Student: The target is ArsD, a bacterial metallochaperone that delivers arsenite to an efflux transporter. Its sequence is: MARLEIFEPARCCPSGVCGTNIDQGLVQFTADLEWVKSRGVEVERYNLAQQPDKFVQSEPVKNAMALAGDKCLPIILADGRIVAQNTYPDRSILARLAGLATE

The starting binder is an antibody Fv: VH: EVQLVQSGGDLVQPGGSLRLSCAVSGFNFSGYVMTWVRQAPGRGLEWVSLIIFEDIPYYADSVKGRFTISRDNSKNTLYLQMNSLRVEDTAVYYCARDGSRDDEDQAFDYWGQGTLVTVSS VL: DIQMTQSPSALSASVGDRVTITCQASQDIGNYLNWYQQKPGKAPKLLIYDASNLQTGVPSRFSGGGSGTDFTFTISSLQPEDIATYYCHQTFTIPKTFGQGTKVELK

Co-folded model of the target and the binder:
């Protein structure tokens, strides 16, 4: 099983300009990550506003953002290697990226 | 010893420009997010801008399009280019280091001494 | 943007008094809340990070608590050198906004 690190953009301000679809997708992704964690996968989740040093300290994230800016977020690392960019994968894809046994 | 030494403050007319500098020593500058915070006379603190790496800036709405944050990691220096200055931009400007909750360095743990920018006719 | 509202705006207290300042966020910010002390003519100094953690070198009479939207900052026994303005600061999202400040004065 791989260790997952998720690097996410700074969240929209609660002033009402954030789209509901982004919020709904984030709720589902959070639930899917909890399911992946319940299967024994180590998961760390970093937000650009909340853990900026984690972004600066990651060479793969630094290199990806140097090319595409924050548009490449979210970035998912599996054992330190980029396995997804600019997308919140669904549960079946997350399980595959984490190296969970499939049926 | 961590030090943030600021310069570039002045008295300018509305519509003018200034560039503030923040020279850094005592830590691995390229490894940290850097920020600008300002304080109008007799007022509270206002976050202005931060920069990730050398090229990913974020700004408060009040300064977008007029201010440009930048850094030169080879010179350990953070900059704020302020254009189209307004009277309401009058403030002491502070640079600060933005730390991580999981490291030895947290929040805005080190600040520059501040530099005064006065925008007046 | 997340608004941070401090109460009170100012207070007077005697040496040895317990001082409590509150900070309310306009949305849930978890524990991404810091406290700073600022004396006239000086840069702010970090006291408390992540709601309740004491920064290195800060006296133990300072403490913080709360999570979500409601936070407290306490000086258990006010000292003369604690006369300053105190700010809360959220780091949950960008822009990383500050409270308006609370001025603490000697009675």
């Amino acid at each position: 099983m791989a260790r997952l690190e998720i690097f996410e953009p700074a969240r929209c301000c609660p002033s009402g300009v954030c789209g509901t679809n982004i919020d709904q997708g984030l709720v589902q992704f959070t639930a899917d990550l909890e399911w992946v964690k319940s299967r024994g996968v180590e998961v760390e989740r970093y937000n650009l506003a909340q853990q900026p040093d984690k972004f600066v300290q990651s060479e793969p994230v630094k290199n990806a953002m140097a090319l595409a800016g924050d548009k490449c977020l979210p970035i998912i690392l599996a054992d330190g290697r980029i396995v997804a960019q600019n997308t919140y994968p669904d549960r079946s894809i997350l399980a595959r990226l984490a190296g969970l046994a499939t049926e | 010893e961590v030090q943030l030494v600021q310069s570039g403050g002045d008295l300018v007319q509305p519509g003018g420009s200034l560039r503030l500098s923040c020279a850094v020593s005592g830590f691995n500058f390229s490894g940290y997010v850097m920020t600008w915070v300002r304080q109008a006379p007799g007022r509270g603190l206002e976050w202005v801008s931060l920069i990730i790496f050398e090229d990913i800036p974020y700004y408060a709405d009040s300064v977008k399009g007029r201010f440009t944050i930048s850094r030169d990691n080879s010179k350990n220096t953070l900059y704020l280019q302020m254009n189209s200055l307004r009277v309401e931009d009058t403030a002491v400007y502070y640079c600060a280091r933005d730390g991580s909750r999981d490291d030895e360095d947290q929040a805005f743990d080190y600040w520059g001494q501040g530099t005064l920018v006065t925008v007046s006719s | 943007d997340i608004q941070m509202t401090q109460s009170p705006s100012a207070l007077s207290a005697s040496v040895g008094d317990r001082v409590t300042i509150t900070c309310q966020a306009s949305q849930d910010i978890g524990n991404y809340l810091n406290w700073y002390q600022q004396k006239p003519g000086k840069a702010p100094k970090l006291l408390i990070y992540d709601a309740s953690n004491l920064q290195t070198g800060v006296p133990s009479r300072f403490s913080g608590g709360g999570s979500g939207t409601d936070f407290t900052f306490t000086i258990s026994s006010l000292q003369p050198e604690d006369i300053a303005t105190y700010y809360c600061h959220q780091t949950f999202t960008i822009p990383k906004t500050f409270g308006q400040g609370t001025k603490v004065e000697l009675k």

Where does it sit?

Tutor: On a site of helices and loops, mainly between target Leu48 and Asp70. Binder residues are marked HC or LC for heavy or light chain and numbered sequentially along each; unmarked residues are the target's. All structures and binding effects here are predictions, not measurements. Each design modifies the best so far, called the template.

Student: Is HC Val33Gln/Phe53Leu harmful or helpful to the complex?

Tutor: Very harmful, by prediction. In the template, HC Val33 rests on Pro52, and HC Phe53 lies against Phe55, Val56, Lys62 and Met65. The variant has no reliable placement; a polar glutamine and a smaller leucine may suit this largely nonpolar surface poorly.

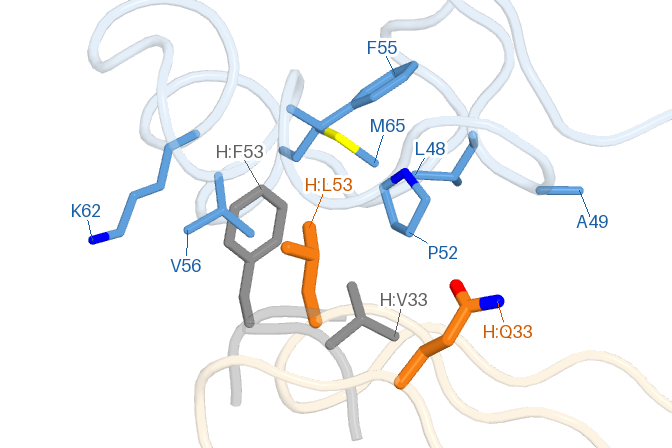
HC Val33Gln/Phe53Leu near target Pro52, Phe55 and Met65, with old side chains gray, new ones orange and target residues blue. These views use one predicted model apiece and draw its polar contacts as dashes; the description keeps to bonds found in a majority of the models.

Student: If HC Gly99Tyr/LC Thr93Phe were made, would binding suffer?

Tutor: Yes, predicted binding would suffer greatly. HC Gly99 has no steady contact, while LC Thr93 hydrogen-bonds to the Arg11 backbone. Phenylalanine lacks that hydroxyl and either ring might crowd the interface, but the new arrangement is uncertain.

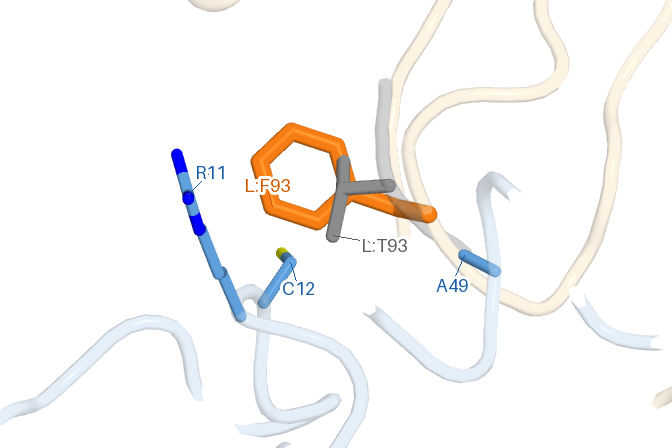
LC Thr93Phe near target Arg11 and Cys12.

Student: How would you rate HC Ile52Leu/Phe53Ile?

Tutor: Very harmful, the predictions suggest. HC Ile52 packs against Leu48, next to the HC Phe53 ring. No dependable complex emerges although both replacements are hydrophobic, so shape probably matters too.

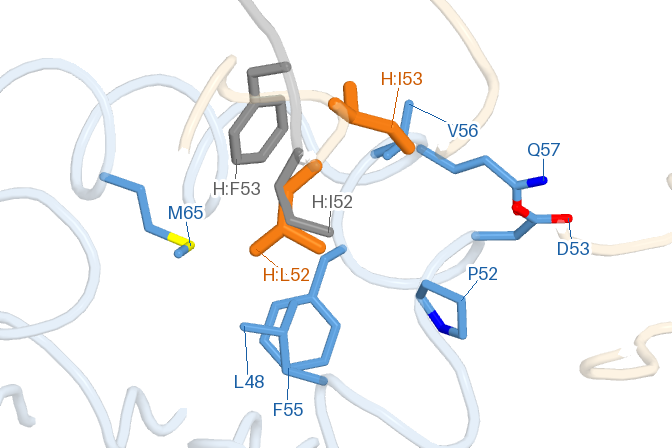
HC Ile52Leu/Phe53Ile overlaid on the template's pose, near target Leu48, Phe55 and Met65.

Student: Does HC Tyr58Asp/Ser100Tyr hurt binding?

Tutor: Yes, it badly hurts modelled binding. HC Tyr58 touches Leu48 and hydrogen-bonds to Asp70, while HC Ser100 grazes Asp53. The new aspartate might repel Asp70, though the variant cannot be placed confidently.

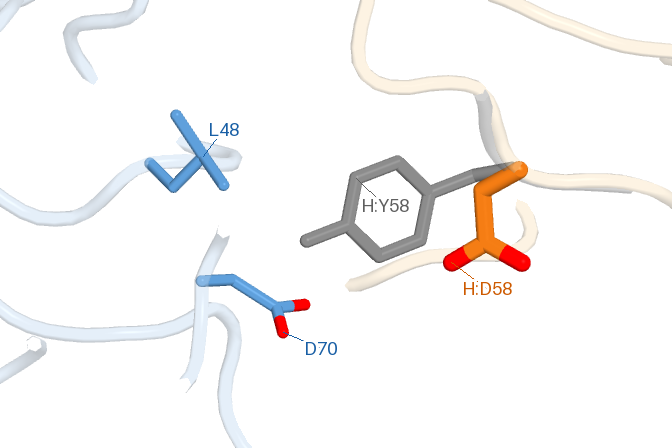
HC Tyr58Asp overlaid on the template's pose, near target Leu48 and Asp70.

Student: What consequence does HC Phe53Val/LC Gln27Phe have?

Tutor: Predicted binding becomes much weaker, with no trustworthy pose. LC Gln27 has no stable contact to lose, whereas valine is probably too short to span the patch beneath HC Phe53. Either mutation could contribute.

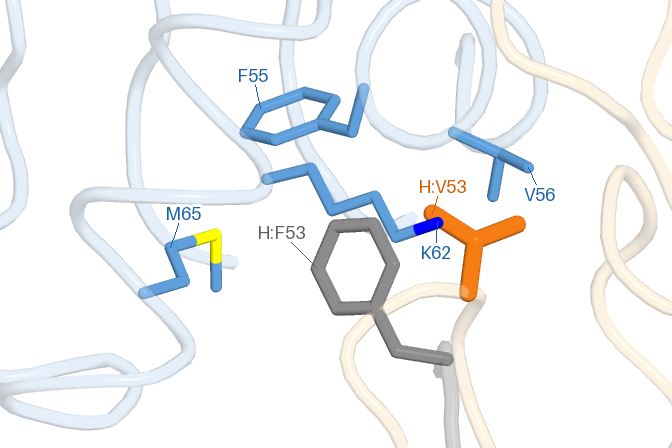
HC Phe53Val overlaid on the template's pose, near target Phe55, Val56 and Met65.

Student: What happens when the binder carries HC Asp55Glu/Ile56Arg?

Tutor: Binding is expected to deteriorate. HC Asp55 only brushes Ala66, and HC Ile56 sits against Met65 and Gly69. Charged arginine may fit that nonpolar spot poorly, but the new contacts are unresolved.

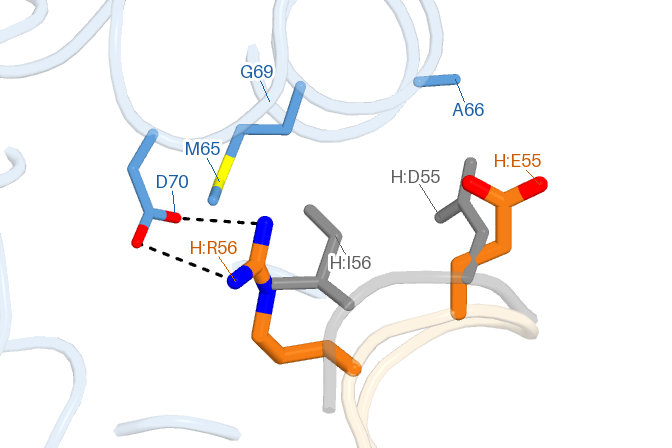
HC Asp55Glu/Ile56Arg near target Met65, Ala66 and Gly69.

Student: Is HC Ile56Ser/Tyr58Phe harmful or helpful?

Tutor: Harmful, as computed. Serine offers less surface to Met65, and phenylalanine lacks a hydroxyl for Asp70. Without a convincing pose, both explanations remain inferences.

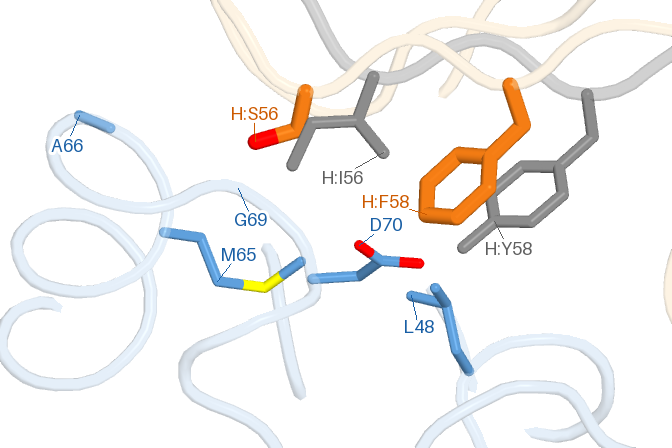
HC Ile56Ser/Tyr58Phe near target Leu48, Met65 and Asp70.

Student: With HC Arg101Tyr/LC Tyr32Gln/LC Thr93Leu, would binding suffer?

Tutor: Yes, predicted binding would suffer severely. HC Arg101 has no steady partner, but LC Tyr32 hydrogen-bonds to Gln50 and Gln51, and LC Thr93 to the Arg11 backbone. Disturbing those bonds may explain it; the variant's placement is unclear.

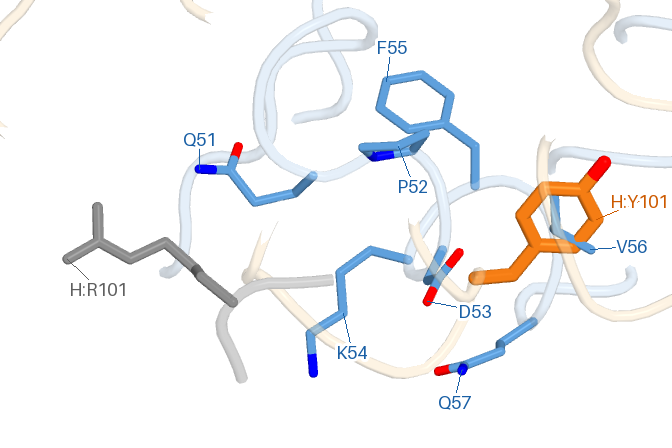
HC Arg101Tyr overlaid on the template's pose, near target Gln51 through Gln57.

Student: Rate HC Gly31Arg/LC Phe92Ala.

Tutor: Predicted to be beneficial, and it becomes the template. HC Gly31 hardly reaches Val56, whereas arginine packs against Gln57. LC Ala92 gives up the ring's packing on Gln50 but keeps the hydrogen bond from its own backbone, which needs no large side chain. HC Ser100 also gains a bond to Asp53. Neither mutation can take sole credit.

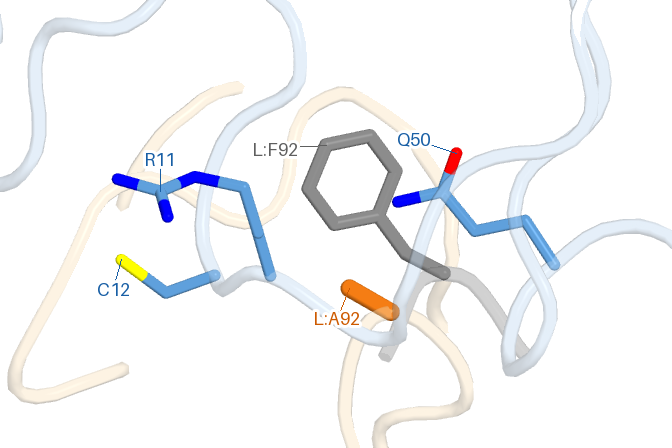
LC Phe92Ala near target Arg11, Cys12 and Gln50.

Student: Does HC Ile56His/LC Ile29Val/LC Ile94Leu hurt binding?

Tutor: No, it helps modelled binding, and all three carry forward. Their own contacts hardly explain why: HC His56 still meets Met65, LC Leu94 still meets Ala10 and Ala49, and LC Val29 has no steady partner. Elsewhere, HC Ile52 gains Pro52, LC Thr93 bonds to the Arg11 backbone again, and HC Ser100 now bonds to Asp53 through its own backbone, suggesting a subtle resettling.

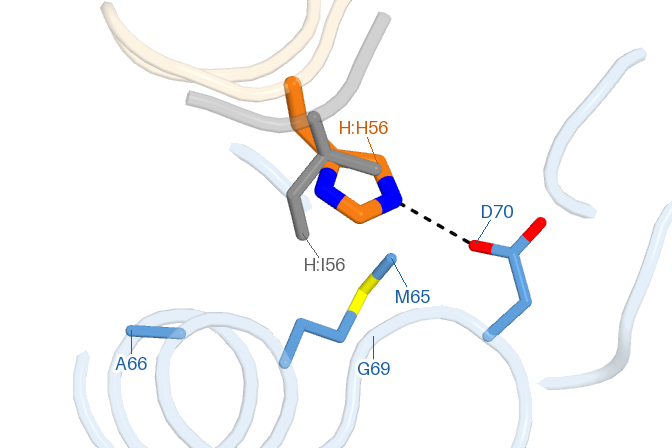
HC Ile56His near target Met65 and Gly69.

Student: What consequence does HC His56Tyr/LC Tyr32Phe have?

Tutor: Computed binding becomes far weaker. HC Tyr56 reaches Gly69 as well as Met65, while LC Phe32 keeps its Gln50 packing but loses the hydrogen bonds to Gln50 and Gln51. The binder shifts, parting HC Ile52 from Pro52 and HC Tyr58 from Asp70.

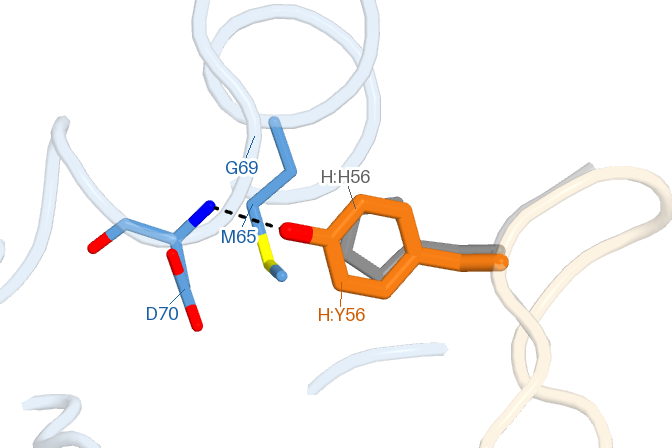
HC His56Tyr near target Met65, Gly69 and Asp70.

Student: What happens with HC Val33Leu/LC Ala92Asp?

Tutor: Binding is predicted to deteriorate sharply, and the binder sits differently. HC Leu33 meets Asp53 and Val56 instead of Pro52, and LC Asp92 merely skims Gln50 and Gln51, its backbone bond gone. Added bulk, added charge or both may be responsible.

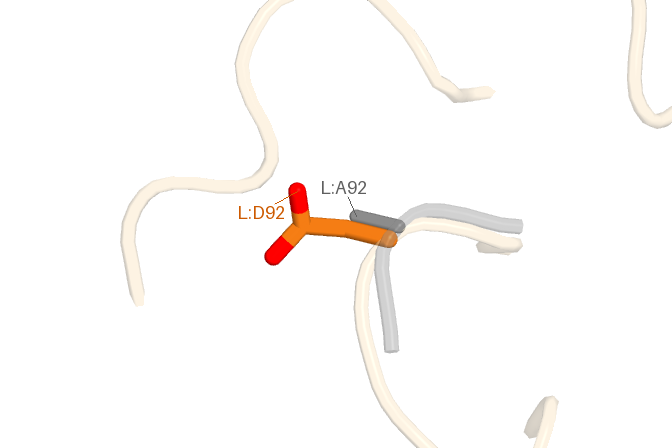
LC Ala92Asp, with the template overlaid on the new pose and no target residue near enough to draw.

Student: Is LC Tyr32Phe/Lys96Arg harmful or helpful?

Tutor: Helpful, by prediction, so this is the new template. LC Phe32 again keeps only its Gln50 packing, and LC Arg96 retains lysine's bond to the Ala49 backbone without the packing. HC Tyr32 now touches Asp53, and the HC Val33 backbone bonds to it. Those gains may outweigh HC Tyr58 loosening from Leu48 and Asp70, and LC Thr93 losing its Arg11 bond. Since LC Phe32 is tolerated here, HC Tyr56 looks the likelier culprit in the earlier pairing.

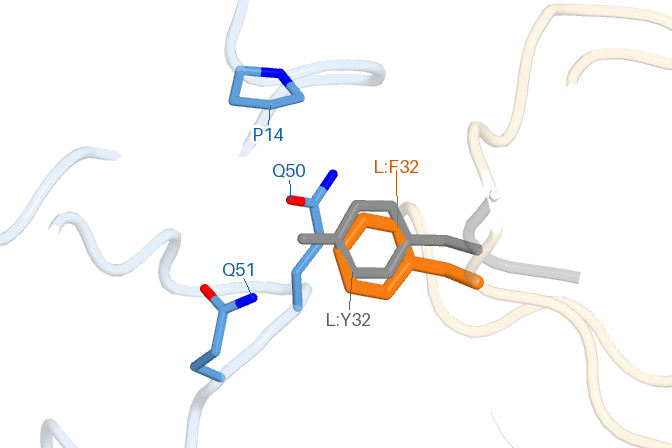
LC Tyr32Phe near target Pro14, Gln50 and Gln51.

Student: If HC Tyr58Ser/Asp102Asn were made, would binding suffer?

Tutor: No, predicted binding would hold about steady, and the template stays. HC Tyr58 now only grazes Leu48 and Asp70, so serine probably forfeits little. HC Asn102 trades aspartate's salt bridge with Lys54 for packing on Asp53 and a hydrogen bond to Gln57, perhaps an even exchange.

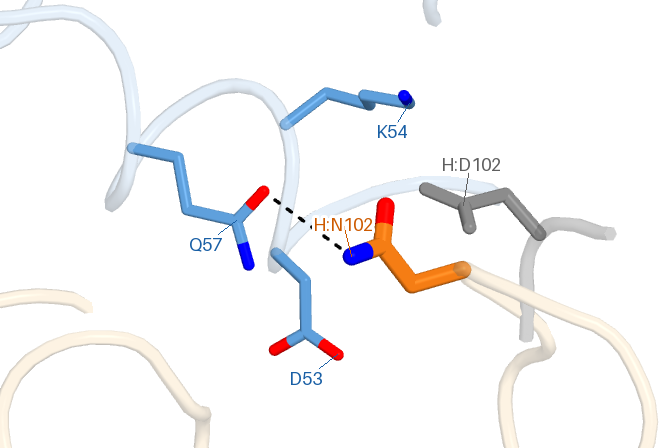
HC Asp102Asn near target Asp53, Lys54 and Gln57.

Student: Rate HC Phe53Tyr/Tyr58Leu.

Tutor: Very harmful, as modelled. HC Tyr53 adds a hydrogen bond to the Phe55 backbone but loses the template's contact with Val61. HC Leu58 has no steady partner, and HC Val33 loses its Asp53 bond. As serine seems tolerated at HC position 58, a hydroxyl intruding on the nonpolar patch is the likelier problem.

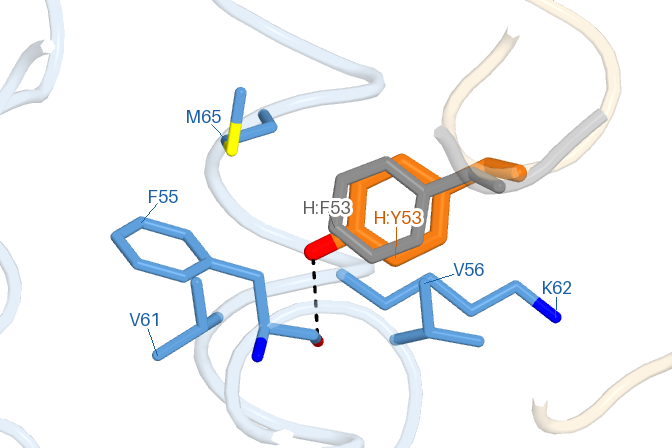
HC Phe53Tyr near target Phe55, Val61 and Met65.

Student: Does HC Arg31Lys/LC Arg96Tyr hurt binding?

Tutor: Yes, it hurts predicted binding. In this template HC Arg31 packs against Gln57 and bonds to it through both backbone and side chain; lysine, despite its matching charge, just brushes Val56. LC Tyr96 keeps the Ala49 bond and adds packing. HC Tyr58 and LC Gln27 gain contacts, but HC Tyr32 and HC Val33 lose theirs with Asp53, and LC Leu94 leaves Ala49.

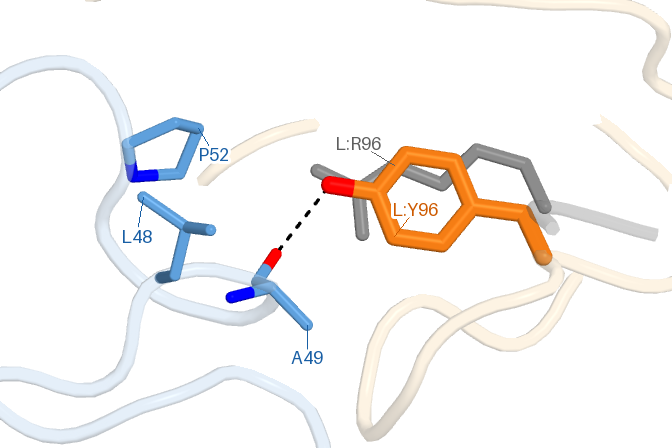
LC Arg96Tyr near target Leu48, Ala49 and Pro52.

Student: What consequence does HC Phe53Tyr/HC Tyr58Trp/LC Ala92Gly have?

Tutor: Expected binding becomes much weaker. HC Tyr53 again exchanges Val61 for a bond to the Phe55 backbone, HC Trp58 scarcely reaches Leu48, and LC Gly92 keeps the Gln50 bond. The binder moves, costing HC Tyr32 and HC Val33 their Asp53 contacts. The added hydroxyl is again suspect, though not isolated.

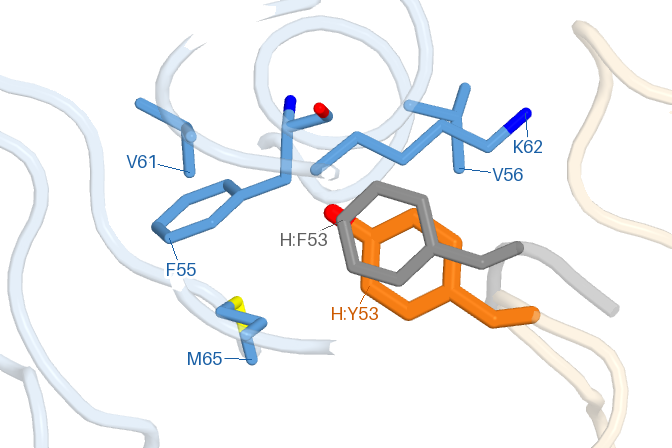
HC Phe53Tyr near target Phe55, Val56 and Val61.

Student: What happens with HC Arg31Asn/LC Arg96Val?

Tutor: Modelled binding deteriorates greatly. Both replacements seem too short: HC Asn31 loses Gln57, and LC Val96 loses Ala49. HC Tyr32 also leaves Asp53 and HC Ile52 leaves Pro52. Renewed HC Tyr58 packing and a bond from HC Asp105 to Gln51 apparently cannot compensate.

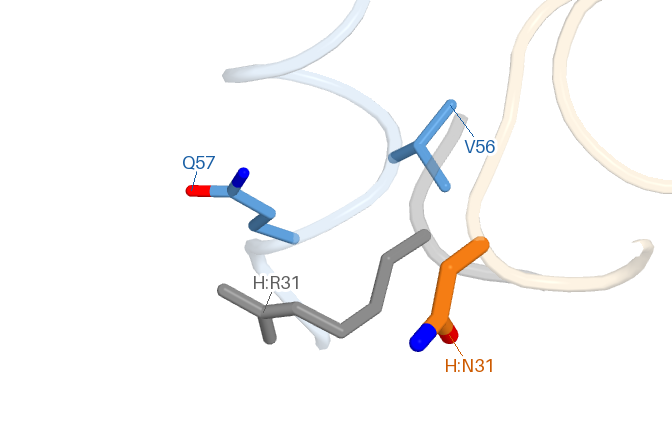
HC Arg31Asn near target Val56 and Gln57.

Student: Which design is best overall?

Tutor: The one carrying HC Gly31Arg/Ile56His and LC Ile29Val/Tyr32Phe/Phe92Ala/Ile94Leu/Lys96Arg. It is predicted to bind far better than the start, with a confidently modelled interface: VH: EVQLVQSGGDLVQPGGSLRLSCAVSGFNFSRYVMTWVRQAPGRGLEWVSLIIFEDHPYYADSVKGRFTISRDNSKNTLYLQMNSLRVEDTAVYYCARDGSRDDEDQAFDYWGQGTLVTVSS VL: DIQMTQSPSALSASVGDRVTITCQASQDVGNFLNWYQQKPGKAPKLLIYDASNLQTGVPSRFSGGGSGTDFTFTISSLQPEDIATYYCHQTATLPRTFGQGTKVELK

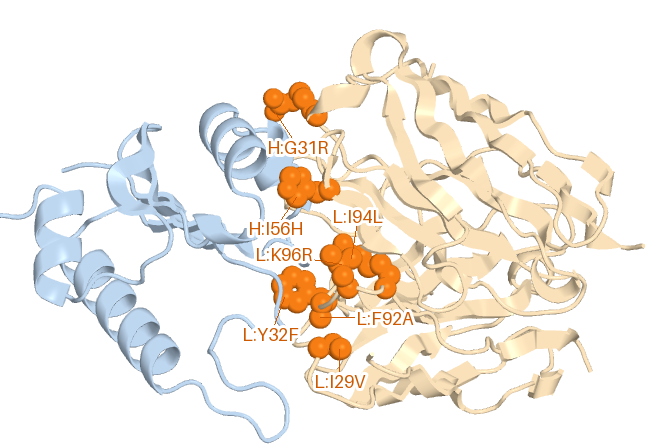
The final complex, with the target pale blue, the binder pale orange and the mutated side chains as orange spheres.

Student: So what does this target want from a binder?

Tutor: The predictions favor phenylalanine at HC 53, against Phe55, Val56, Val61, Lys62 and Met65, supported by compact HC Val33 and HC Ile52 around Pro52 and Leu48. They favor long arginines at HC 31, reaching Gln57, and LC 96, reaching the Ala49 backbone, along with binder backbone bonds to Asp53 and Gln50. An aromatic ring at LC 32 and alanine at LC 92 suit Gln50, leucine at LC 94 suits Ala49, and histidine at HC 56 suits Met65.

They disfavor designs with aliphatic residues or tyrosine at HC 53, larger side chains at HC 33, tyrosine at HC 56, or both arginines replaced. Because the mutations come in groups, each preference is an inference.